Designing an antibody Fv against a cupin protein

The target is a cupin type-2 domain-containing protein, or possibly one domain of it. The antibody's site spans several strands and their adjoining loops. Every structure and binding outcome here comes from computation rather than measurement.

Target sequence: MIWMLIKSIDNCSYTQVMDKTNLCELLHPKNENIEIGCSLAHAILEPGKASLPHKLNKSVEVYYILEGEGKMHIDNESAPVKPGDAIYIPPGSSQWIENLGDDPLKFLCVVTPPWQENDEELCI

Starting Fv: VH: QVQLVQSGAEVKKPGASVKVSCKGSGYTFIDYEYHWVRQAPGQRLEWIGEIYPERDFIKYNQKFKGRVTLTVDISASTAYMELSSLRSEDTAVYYCARGDPRRFPGGFDIWGQGTLVTVSS VL: DVVMTQSPLSLPVTPGEPASISCRSSQSDELAYIYKLLNWYLQKPGQSPQLLIYGASNRASGVPDRFSGSGSGTDFTLKISRVEAEDVGVYYCMQDLLSRYTFGQGTKVEIK

In silico complex, binder last:
Amino acid sequence: MIWMLIKSIDNCSYTQVMDKTNLCELLHPKNENIEIGCSLAHAILEPGKASLPHKLNKSVEVYYILEGEGKMHIDNESAPVKPGDAIYIPPGSSQWIENLGDDPLKFLCVVTPPWQENDEELCI
Amino acid sequence: QVQLVQSGAEVKKPGASVKVSCKGSGYTFIDYEYHWVRQAPGQRLEWIGEIYPERDFIKYNQKFKGRVTLTVDISASTAYMELSSLRSEDTAVYYCARGDPRRFPGGFDIWGQGTLVTVSS
Amino acid sequence: DVVMTQSPLSLPVTPGEPASISCRSSQSDELAYIYKLLNWYLQKPGQSPQLLIYGASNRASGVPDRFSGSGSGTDFTLKISRVEAEDVGVYYCMQDLLSRYTFGQGTKVEIK
């Protein structure tokens, strides 16, 4: 183990999660045995796709858009989003994002407190 | 009162261009989406495109890409649609409509009165 | 491409009677958010369209409660519990998918 912890998407295993996005968890206290108040994941959504509406009951989530064009939906609000945008998602709010472009939509997901499976539920 | 007021009817020849204006009043112009929709005689409504000034976002229906340009003049609270290379099939009433992403996501809550564009040779 | 199909295309009614209009999307059911992106408009004779229902079932501001929307998956319904003379016109469903907006053919509601 190196003295500096570095995680890279180049070596990431992506899995499709509950909301249908492809997600690679980069930093999580349970995976890395580190003291950190949040978790960090990299998400990919292919052209013509959208995540399913879902919520985190206790945690705040932030998306930071890296590449592509999206449309973010939080409860009854929506807006187009682009690289460089940060999106605050309150606990308990329904969230979903759609890829509006012809290229993959790529974004970071920061969750605080760190993401837990039992905190997430679909809003179908 | 909240309203959208469009420019008057236009008669054009094939190959010309038309630019329709849509002035918003009674609200903060930049907070909303502006959509353009047309209705040819006896036909369904057809979406042309959208511009959202606050987000610097524009999207076109592919059918019109290359012929349509959407712009805004924020200081004049006015949206514009320009359609070039006009054909007789472009004869329609052209509407502007406001989208309110905070209250009616995906819905167009206020519409202009419509602008008849007639393309005849 | 999404196709929106309305039924019936013509609906003669007597004032005071209920009316029902269906709208079907060609979009796949796998996109569970589709019901939230379905809207209904009324275009009265000689007028611009007006928003009635957004998100499949929510009445827009100022829309009387005799109008209701429902539906899930790809099948949606607009109901008018008691038609009034002012309700005549053409009703359109519209789906917003990926910021592309597709209207149905319209249903003309008229007094018999």

HC and LC mark the antibody's heavy and light chains, each numbered sequentially rather than by an antibody scheme. Each step mutates the template, meaning the best design so far.

1. Problem: What does HC R55L/P101N do to binding? Solution: The variant is predicted to bind much more weakly, so the template stays. HC R55 forms a salt bridge with target D85, lies against target P80 and hydrogen-bonds to its backbone, while HC P101 shares a backbone hydrogen bond with target S78. Leucine lacks arginine's polar group and asparagine lacks proline's rigidity. Either loss could matter, but the variant has no reliable pose to inspect.

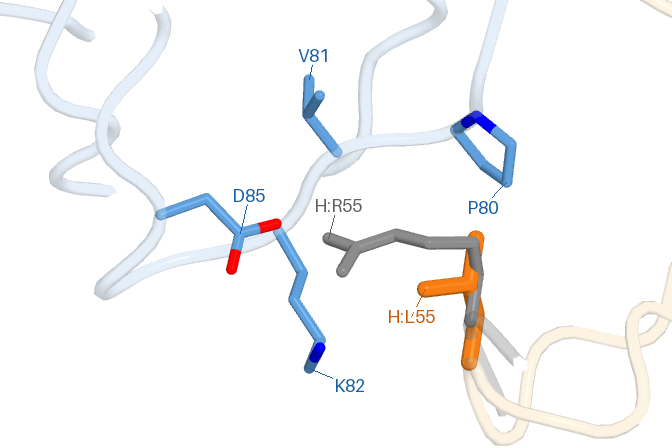
HC R55L is overlaid on the template's pose near target P80, K82 and D85, with the old side chain gray, the new one orange and target residues blue. Throughout, dashed lines are the polar contacts of just the one model drawn; the text follows the consensus of the predictions, so the two can differ.

2. Problem: How does HC P101K with LC L37K fare? Solution: Predicted binding is far weaker, and both mutations are dropped. In the template, HC P101 bonds to the backbone of target S78 and LC L37 rests on target W96. The new contacts are uncertain, but the lysines may loosen the HC loop and put charge where a hydrophobic side chain fits.

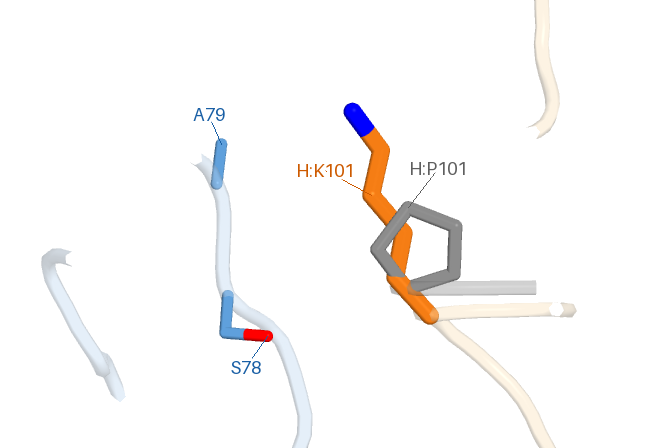
HC P101K is shown beside target S78 and A79.

3. Problem: What follows from HC F57Y with LC K36G? Solution: This pair is predicted to bind much more weakly and is set aside. HC F57 lies against target P80 and L100, whereas LC K36 only grazes target C123. An added hydroxyl may suit that nonpolar patch poorly, and glycine may make its loop floppier, though no dependable pose emerges to support either idea.

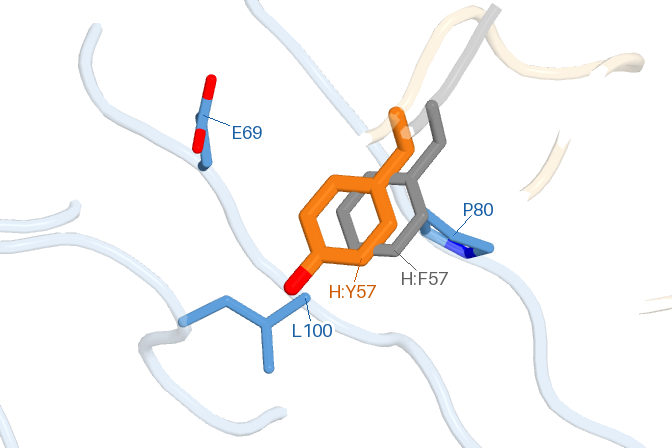
HC F57Y appears with target E69, P80 and L100.

4. Problem: How does the template respond to HC P101T with LC L98I? Solution: The result is predicted to bind far more weakly and is discarded. LC L98 contacts target G48 and E98, and its backbone hydrogen-bonds to the latter, much as HC P101 does to target S78. Both replacements branch close to the backbone and might disturb those bonds, although the variant cannot be placed with confidence.

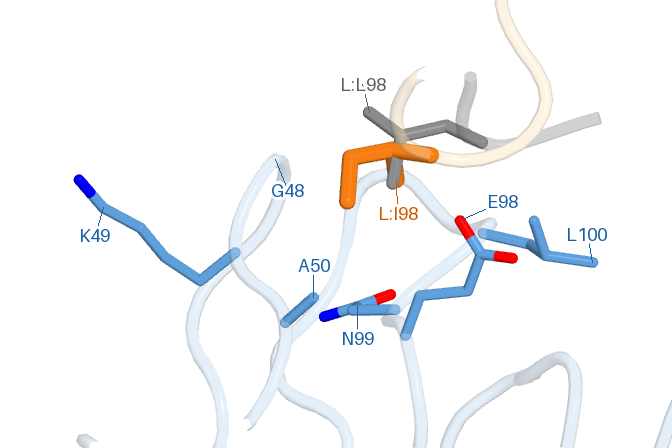
LC L98I is drawn among target G48, A50, E98 and L100.

5. Problem: What is the effect of HC R103Y with LC S99A? Solution: The variant is predicted to bind about as tightly as the template, which stays. Either residue at HC 103 merely brushes target N76. LC A99 keeps serine's contact with target L100 but loses its hydrogen bond to target K71. New packing of HC F104 against target H73 and W96 may offset that loss.

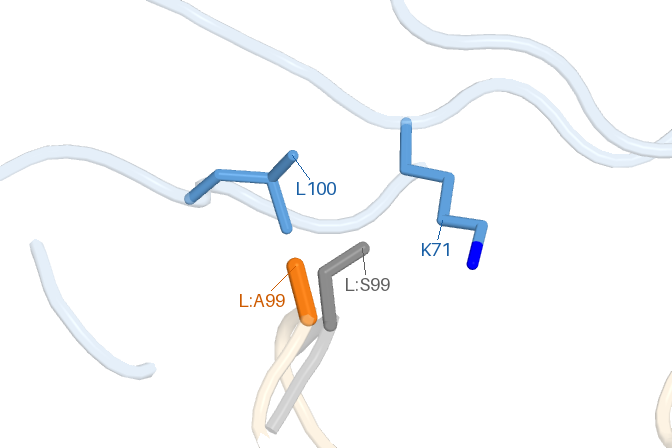
LC S99A is shown with target K71 and L100.

6. Problem: What happens with HC F104H and LC Y33Q? Solution: The design is predicted to bind more tightly and becomes the template. LC Y33 lies against target P53 and W96, whereas the glutamine finds no lasting contact, and neither residue at HC 104 has one. HC P105 gains contact with target E77, hinting at a loop adjustment, but the contacts do not clearly explain the gain.

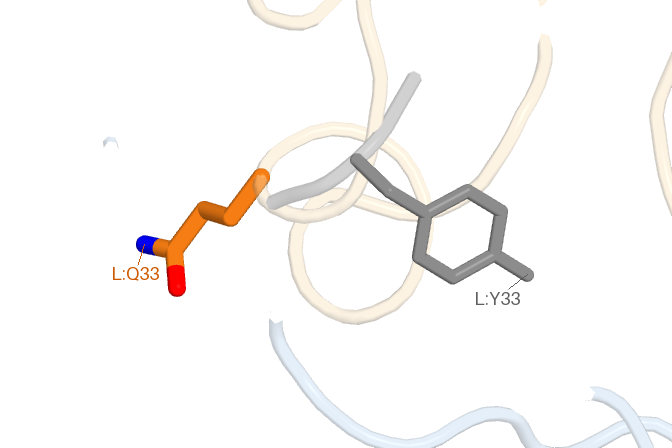
LC Y33Q is shown with the old binder overlaid on the new pose and no target residue close enough to draw.

7. Problem: Does LC I34L/S99A change binding? Solution: It is predicted to bind more weakly and is not kept. LC residue 34 trades target A50 and W96 for L52, LC A99 cannot hydrogen-bond to target K71, and LC L98 loses its packing against target E98. Step 5 tolerates LC S99A, which casts suspicion on LC I34L, but the partner mutation and template differ there.

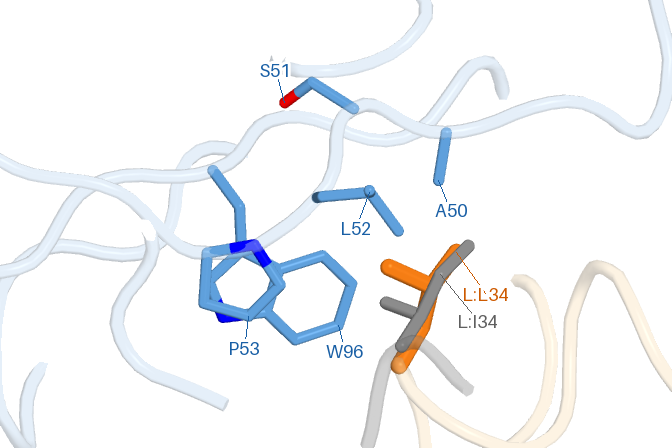
LC I34L appears near target A50, L52, P53 and W96.

8. Problem: Where does HC F57L with LC S99Y lead? Solution: Much weaker binding is predicted, leaving the template unchanged. Leucine may cover target P80 and L100 less fully than phenylalanine, and tyrosine may be too bulky where serine hydrogen-bonds to target K71. Without a trustworthy pose, both explanations remain guesses.

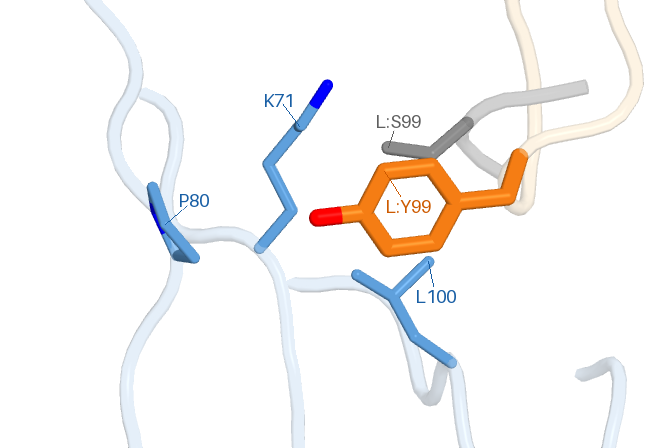
LC S99Y is drawn beside target K71, P80 and L100.

9. Problem: How does LC A56L/L97F compare with the template? Solution: It is predicted to bind more tightly, and both mutations carry forward. LC residue 56 has no stable contact before or after. LC L97 only grazes target E98, but the phenylalanine settles against target A50, where LC Y35 also gains packing and a hydrogen bond to the backbone. This fuller coverage may outweigh losing the salt bridge from LC E30 to target K49 and the contact of LC I34 with target W96.

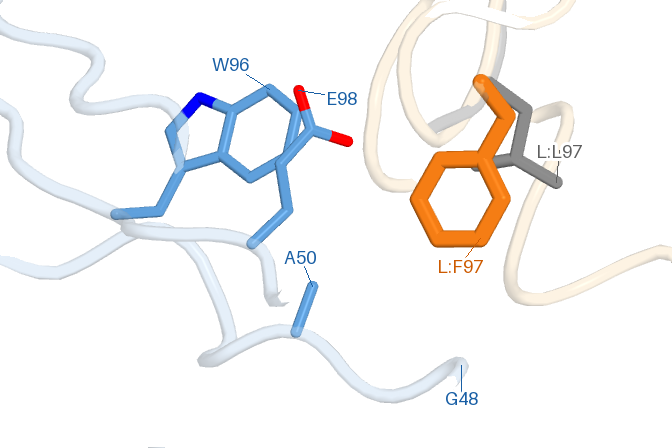
LC L97F is shown among target G48, A50, W96 and E98.

10. Problem: What does HC F57Y do alongside LC K36Q? Solution: Together they yield a variant predicted to bind much more weakly, so the template stands. The tyrosine still covers target P80 and L100, and neither residue at LC 36 holds a contact. However, HC K59 and LC Y35 lose their hydrogen bonds to the backbones of target L100 and A50, respectively. LC F97 also leaves target A50 as LC L31 meets it, suggesting an unfavorable shift across the interface.

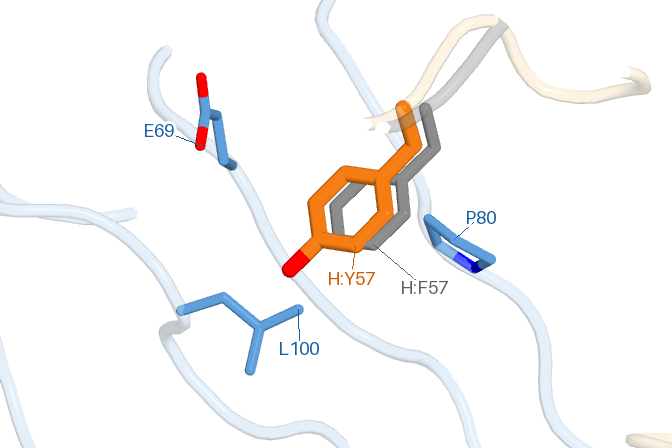
HC F57Y is drawn next to target E69, P80 and L100.

11. Problem: What comes of HC G107A with LC D96G? Solution: Tighter binding is predicted, making this the new template. Neither position holds the target before or after, since the starting salt bridge from LC D96 to target K71 is already absent. The effect seems indirect: LC Q33 now hydrogen-bonds to the backbones of target A50 and S51 and rests on target W96. Meanwhile, LC I34 leaves target L52 and P53, and LC Y35 loses its bond to target A50.

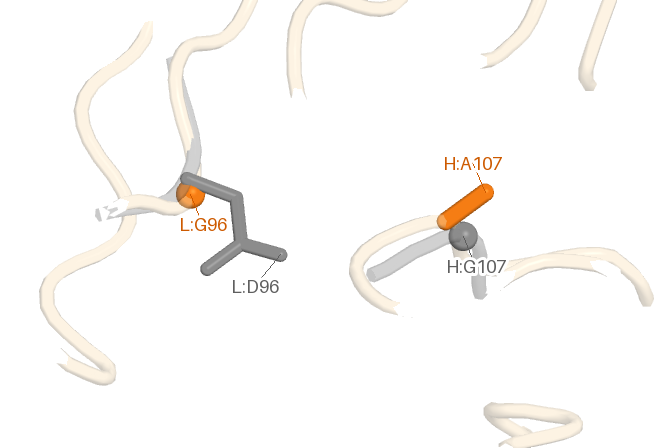
HC G107A and LC D96G are shown with no target residue near enough to draw.

12. Problem: How does HC F57N with LC L37I turn out? Solution: The variant is predicted to bind far more weakly and is dropped. A small polar amide probably cannot replace the ring covering target P80 and L100, and isoleucine may fit target W96 differently from leucine. The pose is too uncertain to show the new contacts.

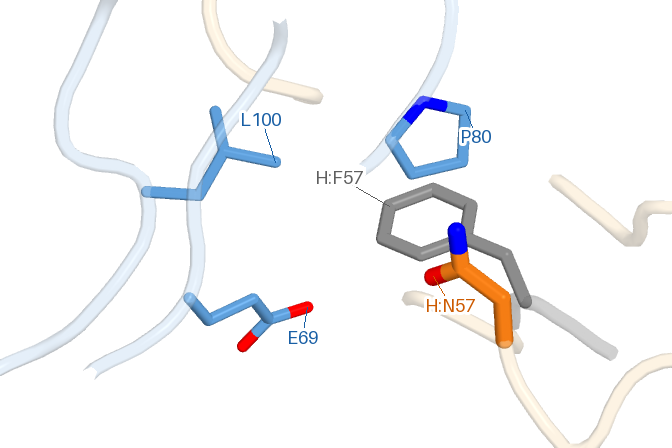
HC F57N is overlaid on the template's pose near target E69, P80 and L100.

13. Problem: What does HC P101I/R103Y bring? Solution: It is predicted to bind much more weakly, and the template remains. HC I101 keeps the backbone bond to target S78 and adds packing there, HC residue 103 still skims target N76, and HC K59 gains a salt bridge with target E69. Yet HC P105 leaves target E77 and S78, and LC Q33 loses its bond to target A50. Proline's value may therefore lie in shaping the loop.

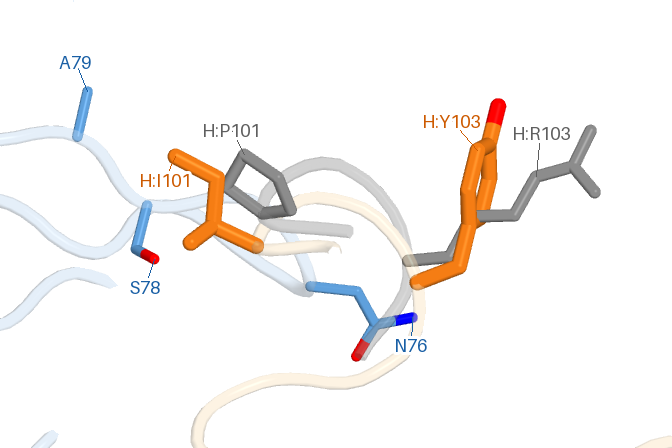
HC P101I/R103Y appears beside target N76, S78 and A79.

14. Problem: How does LC L37M/F97H affect binding? Solution: The prediction is far weaker binding, so neither mutation is kept. LC L37 rests on target W96, whereas methionine only brushes target H73. LC F97 covers target A50, W96 and E98, whereas histidine scarcely reaches E98. A new salt bridge from HC E50 to target K71 apparently cannot repay the lost packing.

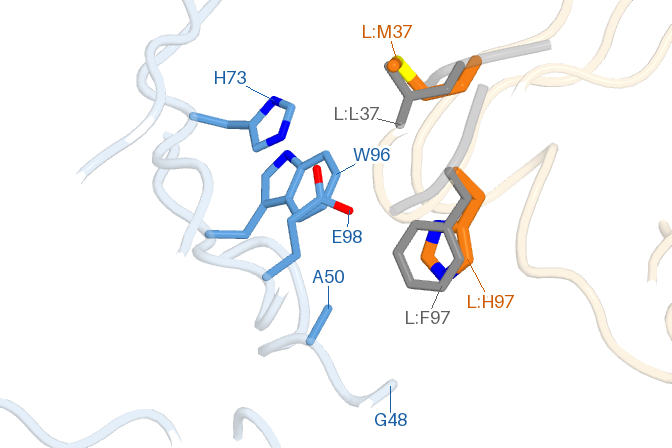
LC L37M/F97H is shown with target A50, H73, W96 and E98.

The best design comes from step 11, carries HC F104H/G107A and LC Y33Q/A56L/D96G/L97F, and is predicted to bind much more tightly than the starting Fv.

Final Fv: VH: QVQLVQSGAEVKKPGASVKVSCKGSGYTFIDYEYHWVRQAPGQRLEWIGEIYPERDFIKYNQKFKGRVTLTVDISASTAYMELSSLRSEDTAVYYCARGDPRRHPGAFDIWGQGTLVTVSS VL: DVVMTQSPLSLPVTPGEPASISCRSSQSDELAQIYKLLNWYLQKPGQSPQLLIYGLSNRASGVPDRFSGSGSGTDFTLKISRVEAEDVGVYYCMQGFLSRYTFGQGTKVEIK

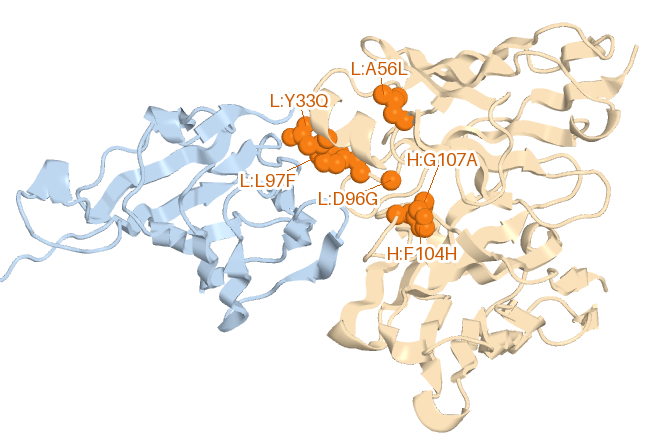
The final complex shows the target in pale blue and the binder in pale orange, with side chains that differ from the start as orange spheres.

On the HC side, the predictions favor aromatic Y52 and F57 over target P80, with F57 also covering target L100. They retain positive HC R55 beside target D85, HC K59 bonding to the backbone of target L100, and prolines at HC 101 and 105 along target N76 to S78. On the LC side, they favor hydrophobic L37 and F97 around target W96, and L98 against target G48. Polar LC residues complete the interface: Q33 bonds to the backbone of target A50 and S51, S99 to target K71, and E30 pairs with target K49.

The predictions argue against replacing HC F57, HC P101 or LC L37, since every variant that does so is expected to bind much more weakly, even with similar side chains. They also caution against trading close packing for a new salt bridge. Because all the mutations come in pairs, these preferences for individual positions remain inferences.